Nanobody variants against a bacterial flavodoxin-like domain-containing protein

The target is a bacterial flavodoxin-like domain-containing protein, with the sequence: MSYSIVYSSRTGNTALLAQAIREALPQEECSYFGAPHAEALGADTIYVGFWTDKGTCDEQTAHFLQSLTNQKVFLFGTAGFGGAPAYFEQILGRVKENLASGVQVVGTYMCQGKMPQVVRDRYEAMEDSPRRTMMLENFDRALSHPDQQDLDGLKQAVTK

The starting nanobody, numbered sequentially rather than by an antibody scheme, is: EVQLVESGGRLVRTGGSLRLSCAASGDTAFILILGWFRQAPGKEREVVAEIVASSGETWHADFVKGRFTISRDNAKNTVYLQMNSLKPEDTAVYYCAAVTAYGAFGDEFHWGQGTQVTVSS

Predicted starting complex, target first:
Amino acid sequence: MSYSIVYSSRTGNTALLAQAIREALPQEECSYFGAPHAEALGADTIYVGFWTDKGTCDEQTAHFLQSLTNQKVFLFGTAGFGGAPAYFEQILGRVKENLASGVQVVGTYMCQGKMPQVVRDRYEAMEDSPRRTMMLENFDRALSHPDQQDLDGLKQAVTK
Amino acid sequence: EVQLVESGGRLVRTGGSLRLSCAASGDTAFILILGWFRQAPGKEREVVAEIVASSGETWHADFVKGRFTISRDNAKNTVYLQMNSLKPEDTAVYYCAAVTAYGAFGDEFHWGQGTQVTVSS
Repeated sequence: MSYSIVYSSRTGNTALLAQAIREALPQEECSYFGAPHAEALGADTIYVGFWTDKGTCDEQTAHFLQSLTNQKVFLFGTAGFGGAPAYFEQILGRVKENLASGVQVVGTYMCQGKMPQVVRDRYEAMEDSPRRTMMLENFDRALSHPDQQDLDGLKQAVTK
Repeated sequence: EVQLVESGGRLVRTGGSLRLSCAASGDTAFILILGWFRQAPGKEREVVAEIVASSGETWHADFVKGRFTISRDNAKNTVYLQMNSLKPEDTAVYYCAAVTAYGAFGDEFHWGQGTQVTVSS
């Protein structure tokens, strides 16, 4: 069964997930690995990776998903805020809105991912407040993500 | 998007008590912090109390400590501010606010319309 992996990555987080998927699946069956591209459409299953922007996927991923008509897809992604499962589920729900009714979502996975240093600089410039402290704490928690536990969870999700 | 609707503001006498409510709806899974702010006439808006959506941890400004208590009902996505031992200085418009992970930096504020609290001597 052939598969392709497309991903859009701002800080490298989603690329780590894409690499973990390729490691977990038979590499000789991977027909395409890289940025969104029409070459990926020929596979039996398309693994589509995104980073979270404004509560949904990034625009590059949205445009790719909107081009699908009847393919099988697995959605994977990262967000800078790692919270309750409901947060990730709501993002995934919005991402799925890009899909035509003929597209079959065969699985999903999300985890927290590190944010760029410019984000921490912005938080450090904020007025001292409980909000500033919380934002800095979340930034620091995110630094190690995606971690090995996240990657192992993704590998399990794609091999089921 | 997140929508916030406050209620409960009214006229009360010094020493009285009042409970404000704020109903959150819409994309509530994006809410990181819920809180109460207030703005008295001629003054800047100031934080009164905050609650962390995921853990329920609370914080209160020193000027209301011991008198006001923030709480929430997760089943209804409703946040409360219990206001006791009210003083004329507490007269203000009280705003419910949410900090959301909606923006690129995870720091976008959403505000309610406000509810007037007036404390008479």

Every structure and effect described here comes from computational prediction, not from measurement.

The first step pairs I33F in CDR1 with D107W in CDR3, and predicted binding stays about the same. Either side chain at binder position 33 rests on target R131 and M134. W107 gives up the aspartate's salt bridge to target R122 and lies against Y123, M126 and M135 instead. Gains and losses may cancel, and neither edit is kept.

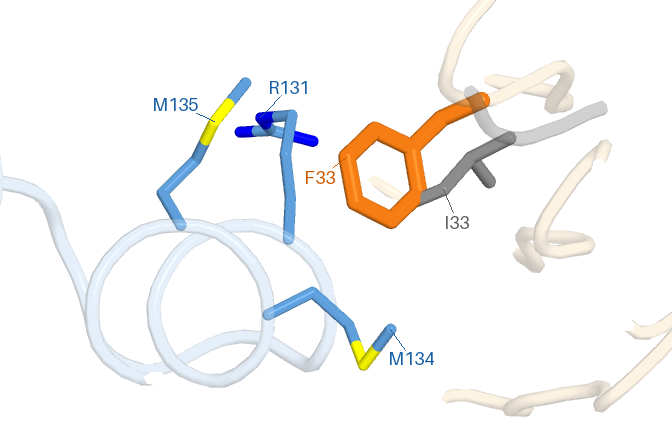
I33F beside target R131, M134 and M135, with the old side chain gray, the new one orange and target residues blue. These views use one predicted model apiece and draw its polar contacts as dashes; the discussion ignores those that don't recur across predictions.

A101G, in CDR3, also leaves predicted binding essentially unchanged. The alanine touches target F81 and Y87, whereas glycine, with no side chain, makes a backbone hydrogen bond to Y87. The methyl group appears dispensable, and the starting sequence remains the best design so far.

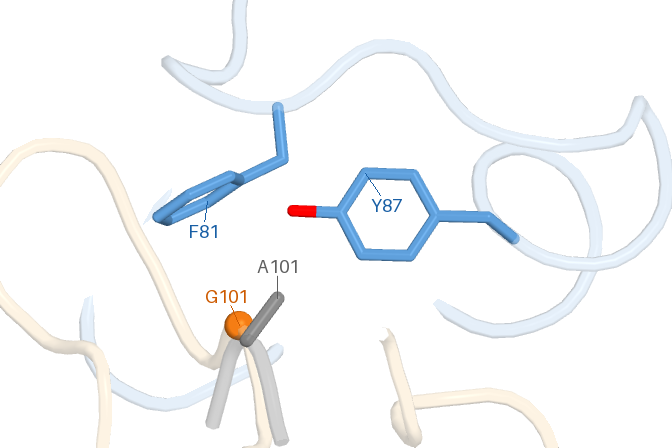
A101G with target F81 and Y87.

Next door, Y102E is predicted to strengthen binding and is kept. The tyrosine simply leans on target K54. Glutamate fits against both K54 and G55, pairs its backbone with theirs through hydrogen bonds, and forms a salt bridge to target R94. Either the backbone pairing or the complementary charge could explain the gain.

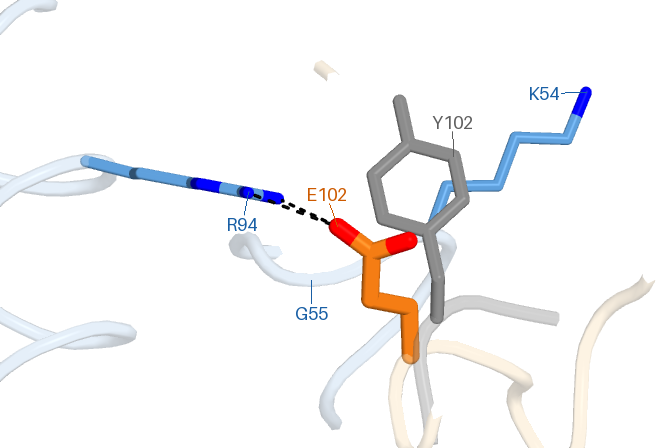
Y102E with target K54, G55 and R94.

With A29F in CDR1, predicted binding strengthens, and the edit joins the best design so far. Alanine reaches only target Q90, while the phenyl ring spreads over A86, Y87 and Q90, plausibly burying more of that helix. Elsewhere, binder D107 gains salt bridges to target R122 and R131, which may contribute.

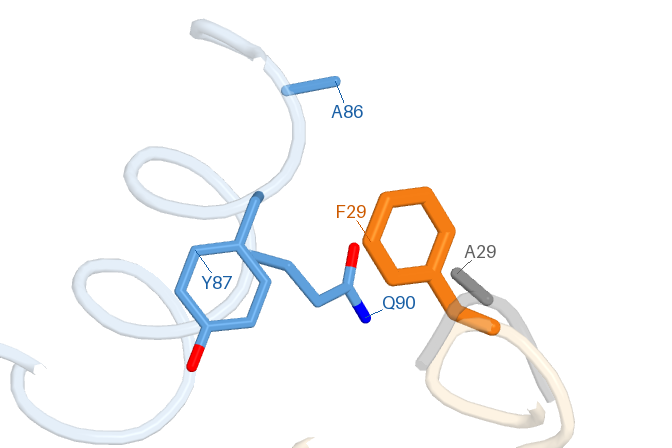
A29F with target A86, Y87 and Q90.

E102Q makes no appreciable difference to predicted binding, so E102 stays. Glutamine loses the salt bridge to target R94 but preserves the backbone hydrogen bonds with K54 and G55. Since the neutral amide does about as well as the acid, the earlier gain probably owes more to backbone pairing than to charge.

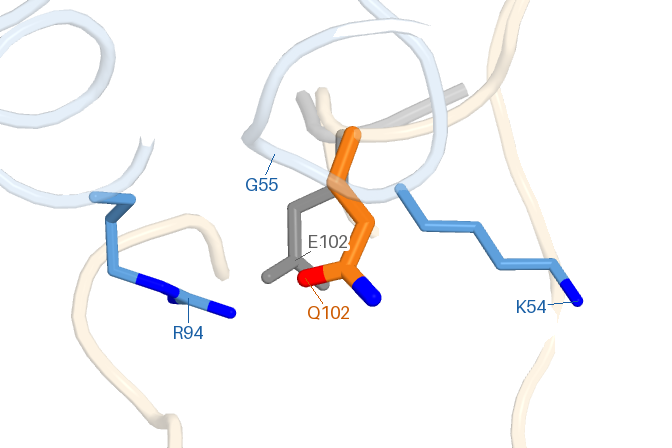
E102Q with target K54, G55 and R94.

In CDR2, E57F is predicted to weaken binding greatly and is set aside. Both side chains lie against target P130, so the visible differences are elsewhere. Although some new contacts form, binder V52 leaves target P130, binder V99 leaves target R131, and binder W59 loses its hydrogen bond to the backbone of target D128. The ring may unsettle its neighbours in this design.

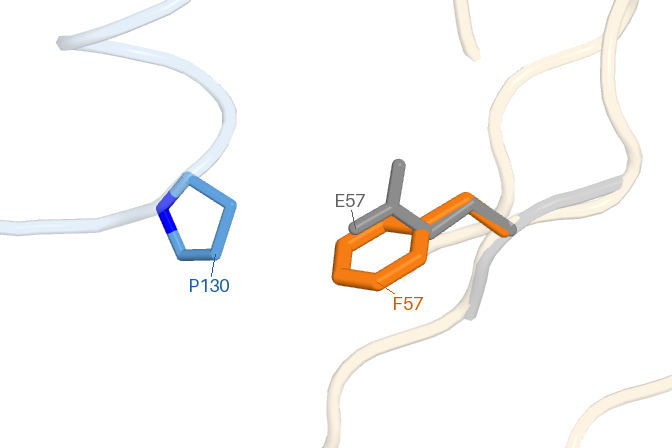
E57F with target P130, the old binder laid onto the new pose.

F109L, in CDR3, is predicted to strengthen binding and is carried forward. Phenylalanine only grazes target R131, whereas leucine settles against it, perhaps because a smaller, branched side chain fits the arginine's aliphatic stem better. The gain comes despite the loss of salt bridges from binder E50 to target R131 and from binder D107 to target R122.

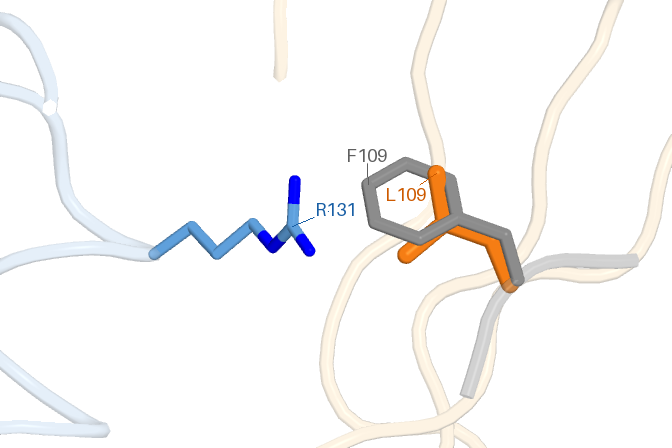
F109L with target R131.

Together, F29S and E108D sharply weaken predicted binding, and both are dropped. Serine gives up the ring's coverage of target A86 and Y87 and scarcely reaches Q90. In CDR3, the glutamate's faint contact with target K54 disappears with the shorter aspartate. Lost helix packing is a plausible cause, but this step cannot separate the two edits.

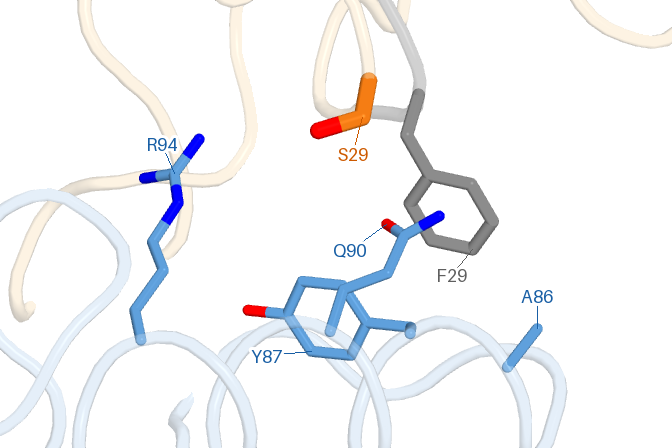
F29S with target A86, Y87, Q90 and R94.

A104W, in CDR3, is expected to weaken binding severely and is not kept. Alanine sits against target W51 and D53, while tryptophan reaches T11, N13, W51, A79 and G80. Meanwhile binder F105 loses contact with target T11, and binder E102 loses its salt bridge to target R94. The bulky indole seems to make its contacts at the expense of the surrounding loop.

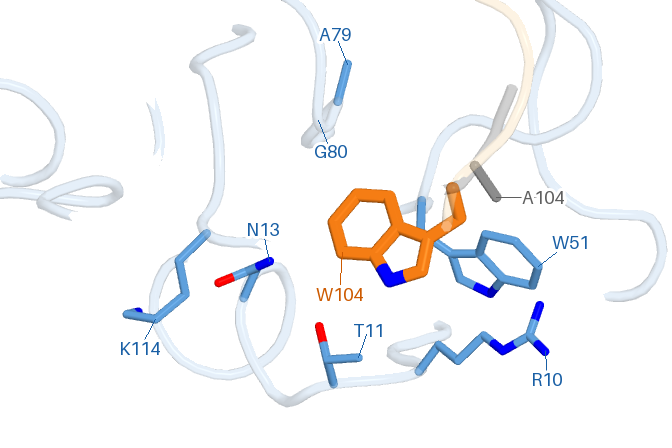
A104W with target R10, T11, N13, W51, A79, G80 and K114.

F30N, in CDR1, weakens predicted binding by a wide margin, so F30 stays. The phenyl ring nestles among target Y87, Q90, I91 and R94, whereas asparagine merely brushes G55, Y87 and Q90. Binder F29 also slips off target A86. A small polar amide apparently cannot replace a broad nonpolar surface on this helix.

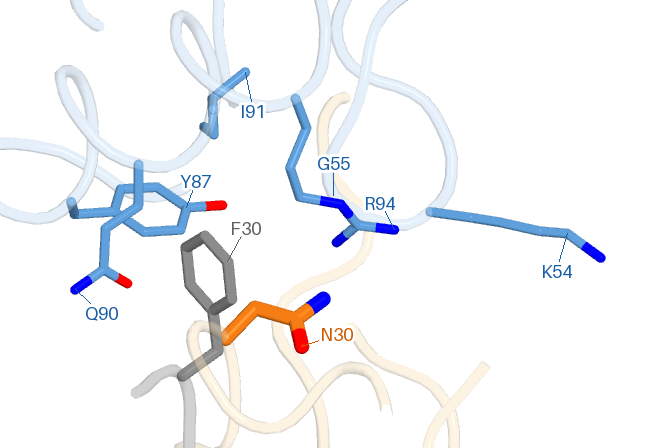
F30N with target K54, G55, Y87, Q90, I91 and R94.

For E108S, the prediction is much weaker binding, and the edit is discarded. Glutamate only skims target K54 and serine has no stable contact, so direct contacts hardly explain the size of the effect. Binder E102 does lose its packing on target G55 and its salt bridge to R94, suggesting that E108 may help position CDR3.

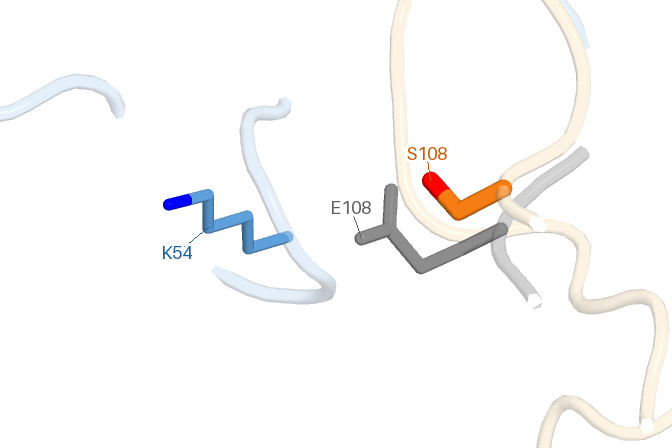
E108S with target K54.

The next step combines E57F with A101F and is predicted to strengthen binding, so both enter the best design so far. F57 rests on target P130, which the glutamate here hardly reaches. F101 retains the alanine's contact with target F81 and its backbone hydrogen bond to Y87, and extends to G80, M115 and M135, a largely nonpolar patch suited to a ring. Binder G103 and A104 also gain backbone pairing with target G80 and T52, respectively. The earlier result for E57F points toward A101F as the source of the gain, but A101F is never tried alone and the background has since changed.

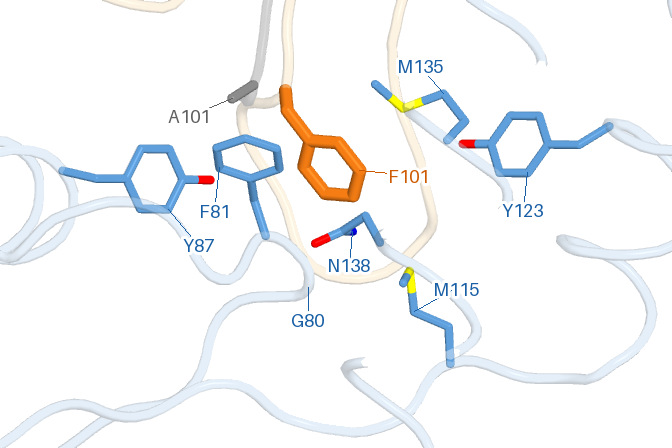
A101F with target G80, F81, Y87, M115, Y123, M135 and N138.

Combining F29L with the CDR2 edit E50Y is predicted to weaken binding drastically, and neither is retained. Beforehand, F29 covers target Y87 and Q90, while E50 touches target P130 and hydrogen-bonds to the backbone of R131. The variant cannot be placed reliably on the target, so its contacts are unknown and neither edit can be singled out.

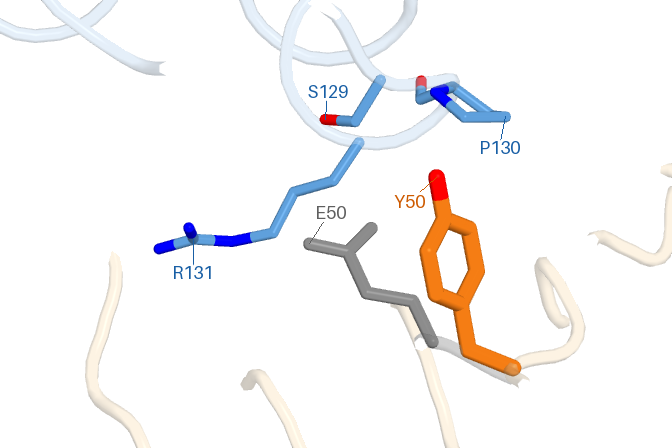
E50Y with target S129, P130 and R131.

F30N, tried again on the updated design, once more greatly weakens predicted binding and is rejected. It removes the ring that contacts target G55, Y87, Q90, I91 and R94, and this time no dependable arrangement of the complex emerges. The added packing around binder F101 apparently cannot compensate.

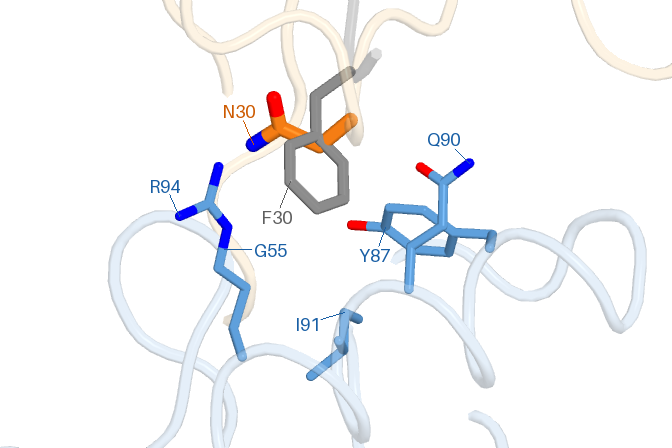
F30N with target G55, Y87, Q90, I91 and R94.

V52L, in CDR2, is predicted to weaken binding substantially, and valine stays. Leucine presses against target P130 and M134, which valine only brushes, but binder I33 and F57 both lose contact with P130. The longer side chain probably crowds its neighbours away from the proline.

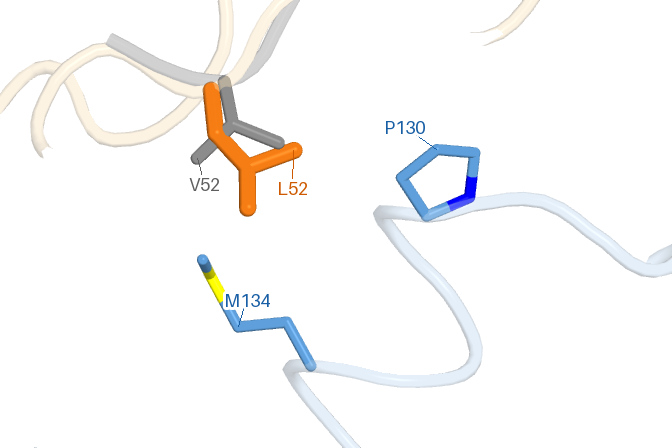
V52L with target P130 and M134.

With F30E, predicted binding is far weaker, and the edit is dropped. The modelled complex is too uncertain to show what replaces the ring's contacts with target G55, Y87, Q90, I91 and R94. A glutamate could in principle pair with that arginine, but the result, like those for asparagine, suggests that the site needs nonpolar bulk.

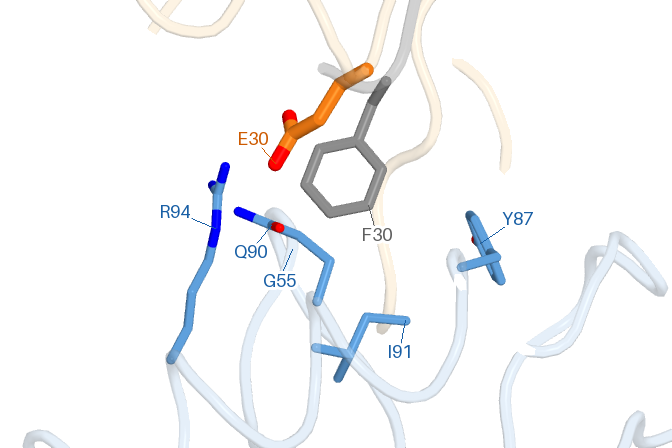
F30E with target G55, Y87, Q90, I91 and R94, the variant laid onto the earlier design's pose.

E50T is expected to weaken binding markedly and is not adopted. Glutamate lies along target P130 and hydrogen-bonds to the backbone of R131. Threonine keeps only a glancing contact with P130, and binder I33 loses its hold on that proline. The shorter side chain likely lacks the reach for the hydrogen bond.

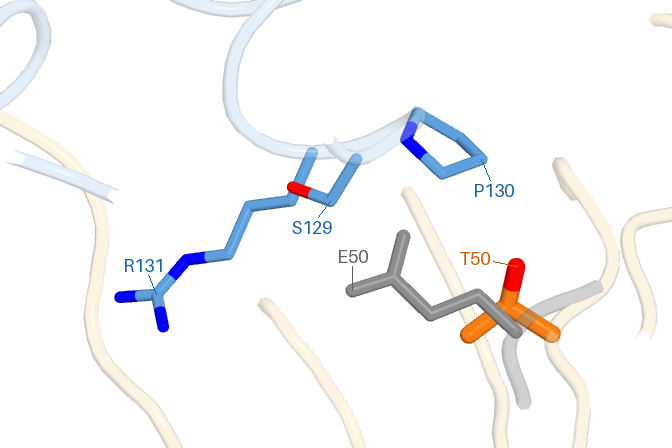
E50T with target S129, P130 and R131.

E102F heavily weakens predicted binding, so the glutamate remains. Phenylalanine preserves the backbone pairing with target K54 and G55 and adds packing against G55 and Y87, but binder G103 loses its backbone hydrogen bond to target G80. Since tyrosine also does worse than glutamate here, an aromatic ring may hinder the seating of the loop.

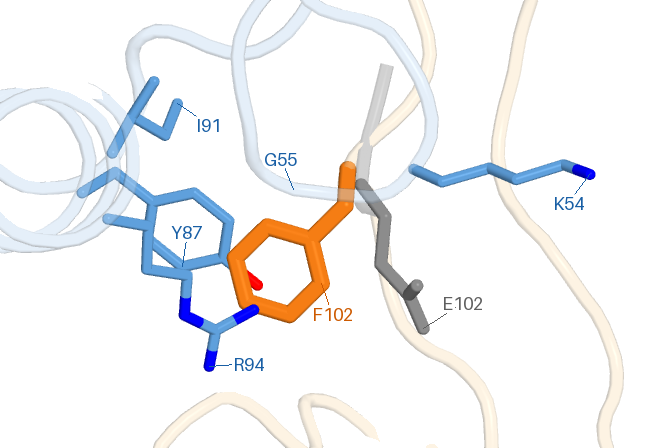
E102F with target K54, G55, Y87, I91 and R94.

The best design overall carries A29F, E57F, A101F, Y102E and F109L. It is predicted to bind far more strongly than the start, and its interface is modelled with confidence.

Its sequence is: EVQLVESGGRLVRTGGSLRLSCAASGDTFFILILGWFRQAPGKEREVVAEIVASSGFTWHADFVKGRFTISRDNAKNTVYLQMNSLKPEDTAVYYCAAVTFEGAFGDELHWGQGTQVTVSS

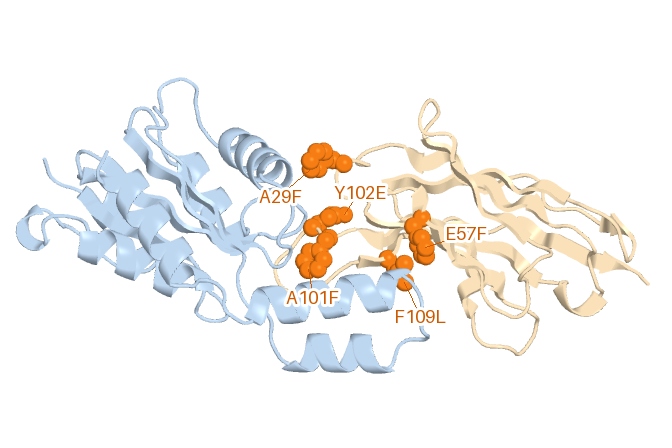
The whole final complex, with the target pale blue, the binder pale orange and the side chains that differ from the start as orange spheres.

The predictions favor a binder that covers the target helix around Y87 and Q90 with phenylalanines at positions 29 and 30. In CDR3 they favor F101, tested only alongside F57, against target F81, M115 and M135, followed by glutamate or glutamine at 102 and small residues at 103 and 104, a stretch whose backbone pairs with the target's. Around target P130 and R131, they prefer the reach of binder E50, the compactness of V52 and a leucine at 109. Binder E108 is worth keeping despite its slight contact.

They disfavor polar replacements at binder position 30, aromatic rings at 102, tryptophan at 104, leucine at 52, shorter side chains at 50 and 108, and F57 without F101. Against this target, extra contacts from a larger side chain appear to be a poor trade when they disturb the seating of CDR3 or crowd the binder residues around target P130.